# Mutating a minibinder against a Klebsiella Gp49 family protein

The target was a Gp49 family protein from Klebsiella, possibly just one domain of it.

Target sequence: MRHGRAIRLLAARLSGQVLRWAVLTTKNGFAVTGKPSCSASSENDDAEIGEQIAIENAENELWPLMGYALKQRLHDTGGHTEEENFGYFLSYSGFHNEKAEVIEKLRKAYYDGGYALQWKSE

Starting binder, 89 residues: SSLKEILTRRLLQLLAQIARTTDPEERERLIDRLAETVKQISRNFSQREFLRVVRAIPAYLEAVGSGGSFEDAAKLLAKADADLLRESQ

Computed backbone of the complex, before any changes:
Amino acid sequence: MRHGRAIRLLAARLSGQVLRWAVLTTKNGFAVTGKPSCSASSENDDAEIGEQIAIENAENELWPLMGYALKQRLHDTGGHTEEENFGYFLSYSGFHNEKAEVIEKLRKAYYDGGYALQWKSE
Amino acid sequence: SSLKEILTRRLLQLLAQIARTTDPEERERLIDRLAETVKQISRNFSQREFLRVVRAIPAYLEAVGSGGSFEDAAKLLAKADADLLRESQ
């Protein structure tokens, strides 16, 4: 599964060991890294396995940040999704029983303004 | 008046006008204006700000329908905004 825009791999050789790191840069430009993978010896080093472990370690650092970002988005919307808030708009405005074509016109306007992409709301 | 205040007043006034019109062609034109206003609101308001306006809609329409002034409806908007912020903390 893709994790962002870019993966950068680093390696360091120490006497008897190879250490590998992955740096993941997400689409919003935030970068994370995890603990390095480490081979027991350079003779047993498998770069593909070491790189995959390093990538997985960096991914594990990313998962909690994604959970925090989701929680923050829910907090900013009052604990409701953008679609739920549109539903409140229809209900409180008296449009919940309106023709589907009218409701879809309003929905298109609501999302075309960018609520699905709140990062530009300011 | 700020852009957010202007858009809020326009939204509420359009909803009141739509509720009162009996002419289908005028209603359709008002709905088109409402859609454009919703688009501008979605561009300029956070979800929290939008929800504050939405929660005030019933009180605004009731105040206008009972012969209340726009100033009275604005007070209800300010109260709803304060209540929503308090509930969010």

The site was a mostly helical surface with the target's Y88, F89, Y92, F95 and Y110 forming an aromatic patch, and E98 and K105 offering charges. The binder met it with its first three helices. All structures and binding effects here were predicted, and none is an experimental finding.

Each round mutated the parent, meaning the best design so far, and mutations were dropped unless I say they were kept. Mutated residues belong to the binder, and the partners they touch belong to the target.

## Round 1: D32F and F50V

D32 in helix 2 formed a salt bridge with K105, while F50 in helix 3 lay against N85, F89, Y110 and Y115. Once both mutations were in, the binder was predicted to bind far more loosely. It could not be placed reliably on the target. Losing a charge pair and shrinking a well-surrounded ring could each have hurt.

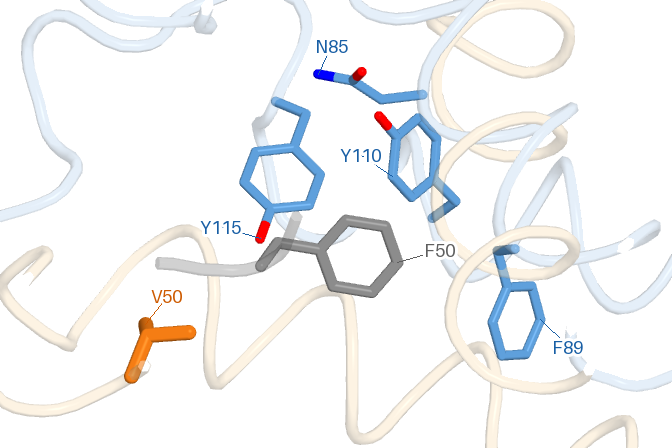
F50V overlaid on the parent's pose near N85, F89, Y110 and Y115, with the old side chain gray, the new one orange and target residues blue. Dashes in these pictures mark polar contacts in a single prediction; the description keeps to bonds found in a majority of the models.

## Round 2: S42M and F70P

S42 in helix 2 hydrogen-bonded to the backbone of Y110 and G113 and touched Y115. F70 in helix 4 had no steady partner. With these mutations, predicted binding came out stronger than the parent's, and both were kept.

M42 rested on Y110 and G113 without the hydrogen bonds, and P70 stayed off the target. The binder's L11 eased away from F89, and its V38 from A109. Methionine may have covered the tyrosine better, though an indirect effect of proline was also possible.

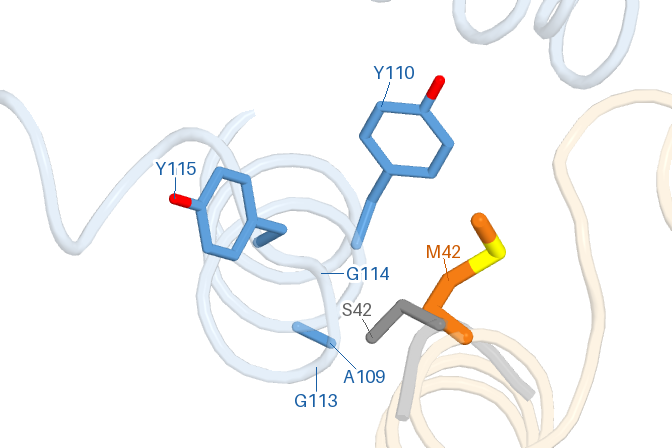
S42M beside the target's Y110, G113 and Y115.

## Round 3: D32Y and I57F

D32 paired with K105, and I57 in helix 3 nestled against F89, Y92 and S93. Computationally, the variant bound far less favorably than the parent. Y32 found no lasting partner, and F57 retained only S93. The salt bridge was gone, and the new ring probably fitted poorly beside the target's aromatics.

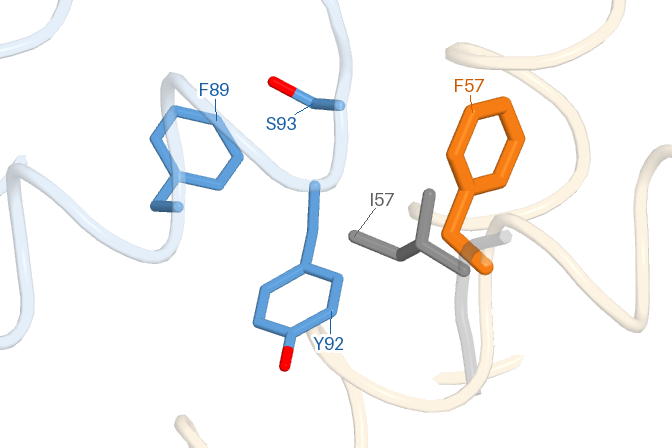
I57F with the target's F89, Y92 and S93.

## Round 4: L11M and R55Y

L11 in helix 1 only grazed F89, as R55 in helix 3 did Y92. These mutations left the predicted interaction about as strong as before. M11 still just brushed F89, while Y55 settled against Y92. The pose shifted, separating the binder's Q47 from T77 and its R48 from the H75 backbone, so gains and losses may have cancelled.

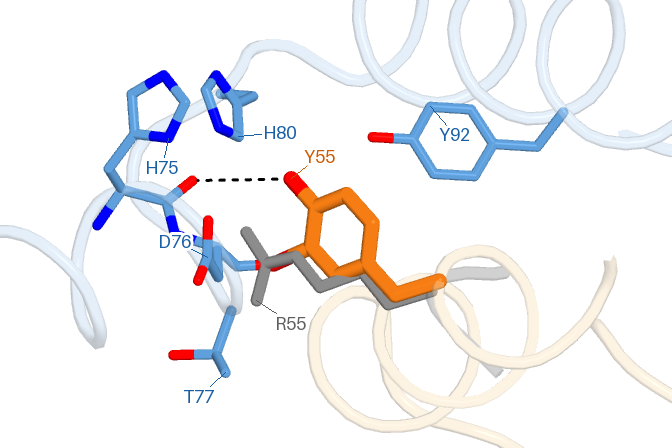
R55Y near the target's T77 and Y92, with the parent overlaid on the variant's pose.

## Round 5: V38H, L51F and I57V

V38 in helix 2 touched F89 and Y110. In helix 3, L51 met N85 and Y88, and I57 met F89, Y92 and S93. Introduced together, the mutations severely compromised predicted affinity. No dependable binding mode emerged. A polar histidine likely suited valine's greasy niche badly, but the other changes could also have disturbed the packing.

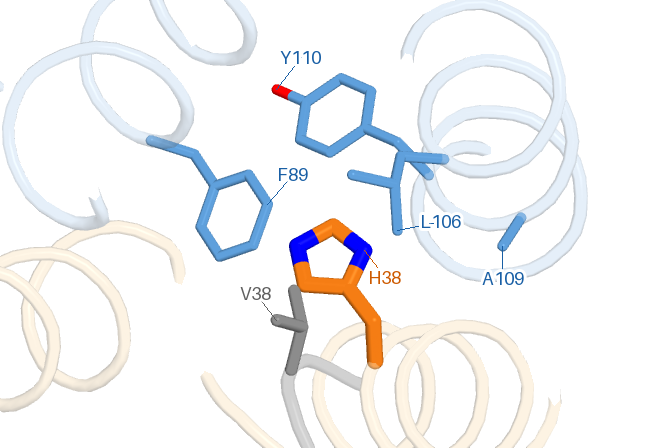
V38H among the target's F89, L106, A109 and Y110.

## Round 6: L11I and Q47L

L11 skimmed F89, while Q47 in helix 3 touched T77 and E82 and hydrogen-bonded to N85 and Y110. Once mutated, the binder held the target more loosely in the model. I11 remained marginal, and L47 leaned on T77 and N85. Leucine's side chain cannot hydrogen-bond, which probably mattered at this polar spot.

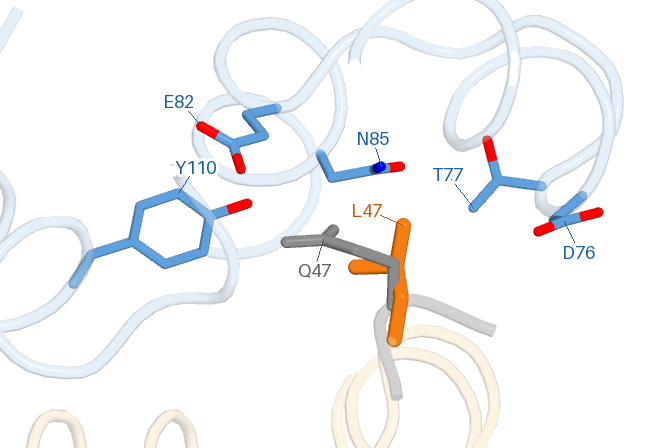
Q47L near the target's T77, E82, N85 and Y110.

## Round 7: M42D and I57T

M42 covered Y110 and G113, and I57 sat against F89, Y92 and S93. With this pair, computed binding came out far weaker. The binder's position became uncertain. Both mutations put smaller polar groups into hydrophobic contacts, where shedding water was probably costly.

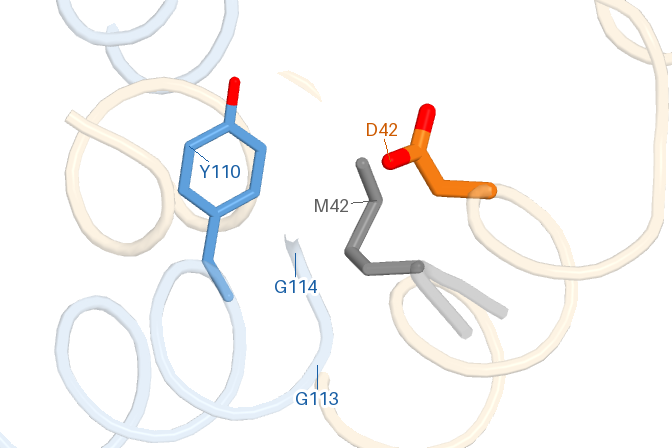
M42D overlaid on the parent's pose, by the target's Y110, G113 and G114.

## Round 8: L15Q, I18F and R27V

In helix 1, L15 touched S93 and I18 touched F95. R27 in helix 2 formed a salt bridge with E98. Computationally, the triple mutant compared very unfavorably with the parent.

Q15 hydrogen-bonded to S93, and both it and F18 contacted F95, but V27 had no partner. The binder's I31, V54 and I57 lost F95, Y88 and F89, respectively. The new hydrogen bond apparently could not repay the missing charge pair and looser packing.

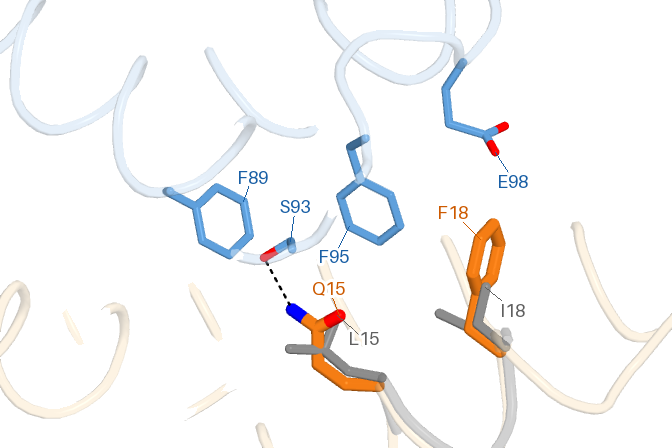
L15Q and I18F around the target's F89, S93 and F95.

## Round 9: R48K and F50I

R48 in helix 3 hydrogen-bonded to the H75 backbone, and F50 pressed against F89 and Y110. These mutations badly undermined the predicted interaction. K48 still bonded to H75, but I50 made no steady contact, and the binder's L51 left Y88. Isoleucine was probably too short to replace the ring.

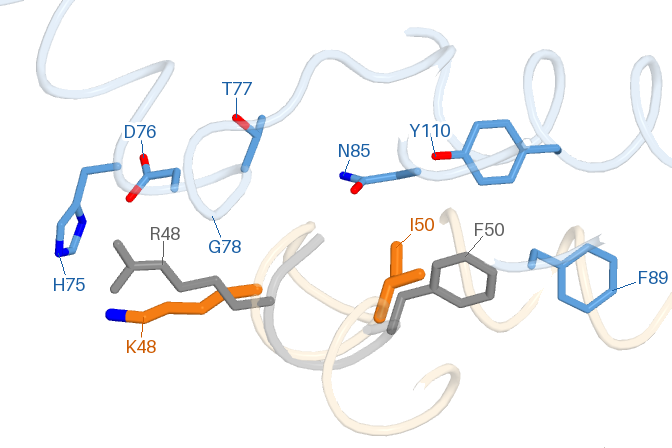
R48K and F50I with the target's H75, F89 and Y110.

## Round 10: R48H and F50V

Again the starting points were R48 on the H75 backbone and F50 on F89 and Y110. The substitutions gave a sharply reduced predicted affinity. The pose moved, H48 merely brushed D76, and V50 lost its partners. The binder's Q47 also lost its hydrogen bonds, suggesting that F50 helped seat its neighbors, although R48H could have contributed.

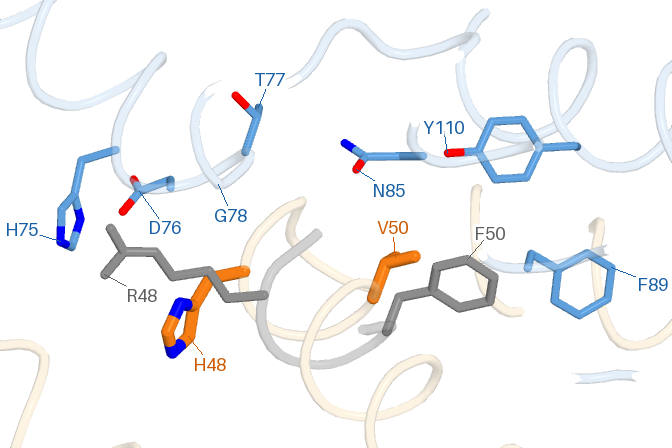
R48H and F50V near the target's H75, D76, F89 and Y110.

## Round 11: V54Y and P58W

In helix 3, V54 fitted against Y88, F89 and Y92, and P58 against Y92. Once it carried both mutations, the binder was expected to bind far more loosely. The model could not settle on a complex. There was probably no room for large rings where compact residues had met the aromatic patch.

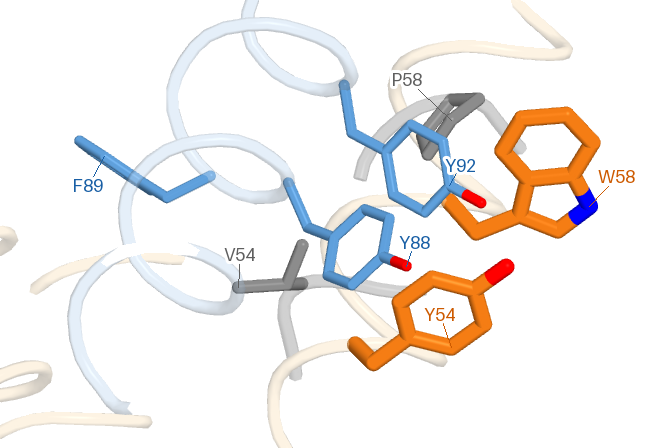
V54Y and P58W overlaid on the parent's pose, against the target's Y88, F89 and Y92.

## Round 12: T21E, V54T and R55L

T21 sat in a loop with no steady partner, V54 touched Y88, F89 and Y92, and R55 grazed Y92. With these mutations, predicted binding came out stronger, and all three were carried forward.

E21 stayed off the target, and T54, shaped much like valine, kept the same partners. L55 reached L70, R73, L74 and Y92. The binder's L51 gained L74 and T77 and its L11 regained F89, although its Q47 left T77 and its R48 lost the H75 bond. Wider hydrophobic packing around L55 was a plausible reason, but no variant isolated it.

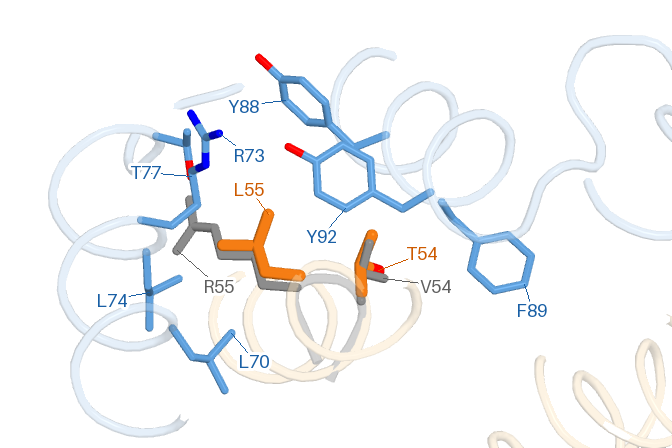
V54T and R55L with the target's L70, R73, L74, Y88, F89 and Y92, the parent overlaid on the variant's pose.

## Round 13: L15H and L77W

L15 touched S93 and F95, while the binder's L77 in helix 4 skimmed W63. Computationally, the variant bound less favorably than the new parent. H15 contacted F89 and hydrogen-bonded to S93, and W77 reached L70. However, the binder's L11, I31 and I57 lost F89, F95 and S93, respectively. As with Q15, a polar residue here may have unsettled nearby packing.

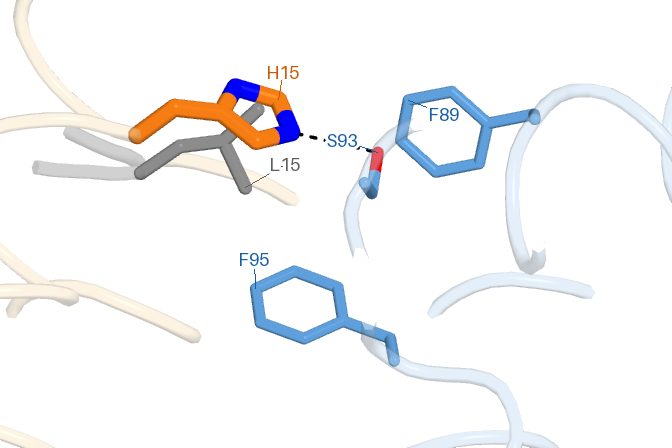
L15H beside the target's F89, S93 and F95.

## Round 14: L11Y and R43D

L11 rested on F89. R43 in helix 2 touched G113 and A116, close to the like-charged K120. Due to these mutations, the modelled interaction was greatly weakened. No trustworthy placement remained. Aspartate might have complemented K120, but it gave up arginine's reach, and tyrosine may have crowded F89.

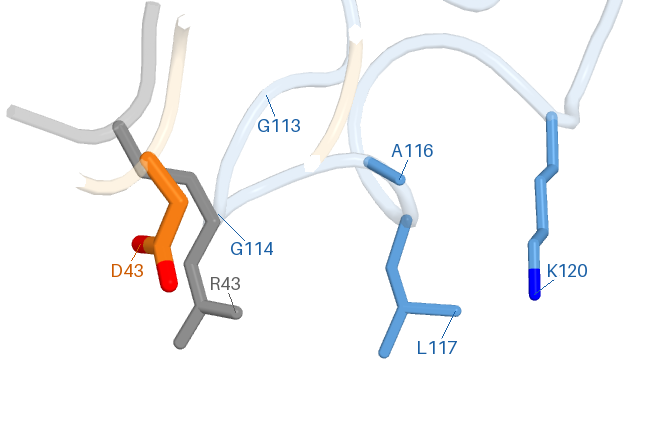
R43D near the target's G113, A116 and K120.

## Round 15: I18L, P58Q and L76Y

I18 touched F95, P58 touched Y92, and L76 in helix 4 touched W63. Introduced together, the mutations lowered predicted affinity. Each new residue kept the same partner, though the binder's I31 lost F95. The contacts did little to explain this result.

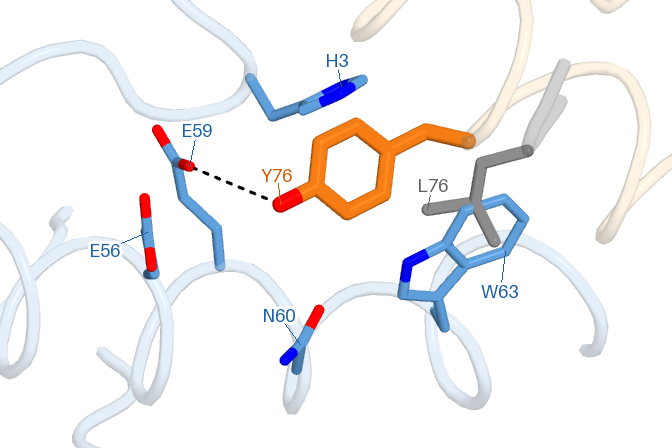
L76Y beside the target's H3, N60 and W63.

## Round 16: M42I, F50L and L55M

M42 lay on Y110 and G113, F50 on F89 and Y110, and L55 on L70, R73, L74 and Y92. Once these were changed, the binder was predicted to hold far more loosely. I42 kept its partners and M55 traded L70 for T77. L50 lost F89, and the binder's Q47 lost its bond to Y110. This again suggested that position 50 needed its ring, though the other mutations may have shared the blame.

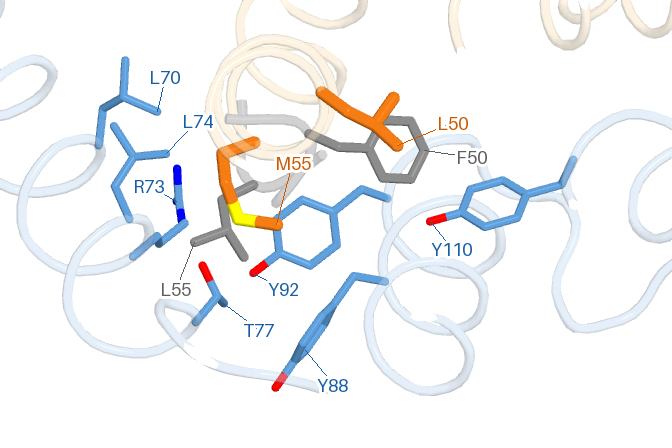
L55M and F50L with the target's L70, L74, T77, Y92 and Y110.

## Round 17: L11Y and L51I

L11 contacted F89, and L51 contacted L74, T77 and Y88. With this pair, computed binding came out far weaker. The complex was too uncertain to read contacts from. Sharing Y11 with round 14 made tyrosine's bulk a suspect, but isoleucine's branching could also have spoiled the fit at 51.

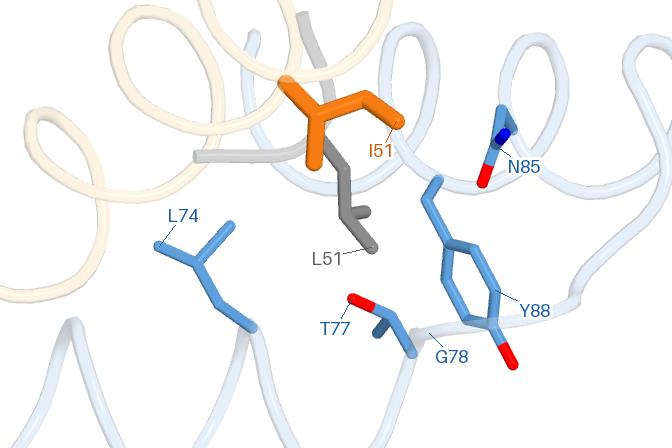
L51I near the target's L74, T77 and Y88.

## Round 18: V38Y, E62Y and G65W

V38 touched F89 and Y110. E62 in helix 3 met H3, hydrogen-bonded to the G4 backbone and formed a salt bridge with K27, while the binder's G65 had no steady partner. Computationally, the variant bound far less favorably. It had no well-defined docking position. Crowding at 38 and the loss of glutamate's polar bonds were both plausible causes.

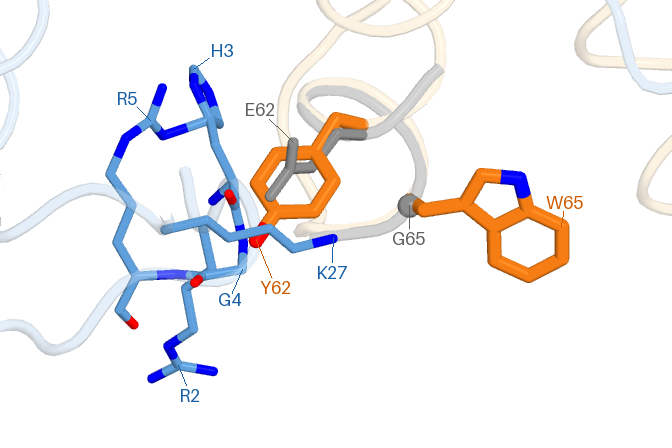
E62Y and G65W overlaid on the parent's pose, by the target's H3, G4 and K27.

## What this target wants

The best design came from round 12 and carried T21E, S42M, V54T, R55L and F70P. It had a confidently modelled interface and was predicted to bind far better than the start.

Final sequence: SSLKEILTRRLLQLLAQIARETDPEERERLIDRLAETVKQIMRNFSQREFLRVTLAIPAYLEAVGSGGSPEDAAKLLAKADADLLRESQ

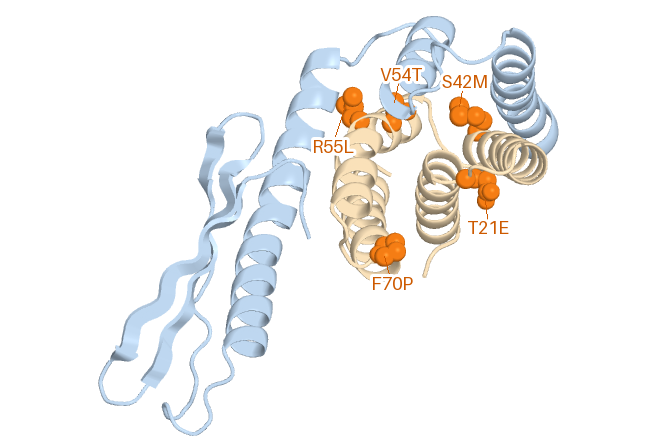
The final complex, with the target pale blue, the binder pale orange and side chains changed from the start as orange spheres.

Mutations always came in groups, so single-position lessons are inferences. The predictions favored a close hydrophobic fit on the target's aromatic patch. On the binder, that meant phenylalanine at 50, compact residues at 38, 54 and 58, and isoleucine at 57. They also favored methionine at 42, leucines at 51 and 55 facing the target's L74, and aliphatic residues at 11, 15 and 18.

Around that core, the favored designs kept the binder's Q47 hydrogen-bonded to N85 and Y110, and its R27, D32 and E62 paired with the target's E98, K105 and K27. The predictions argued against shrinking F50, giving up those polar partnerships, placing polar residues at 15, 38 or 57, and forcing large rings into 11, 38, 54, 57 or 58.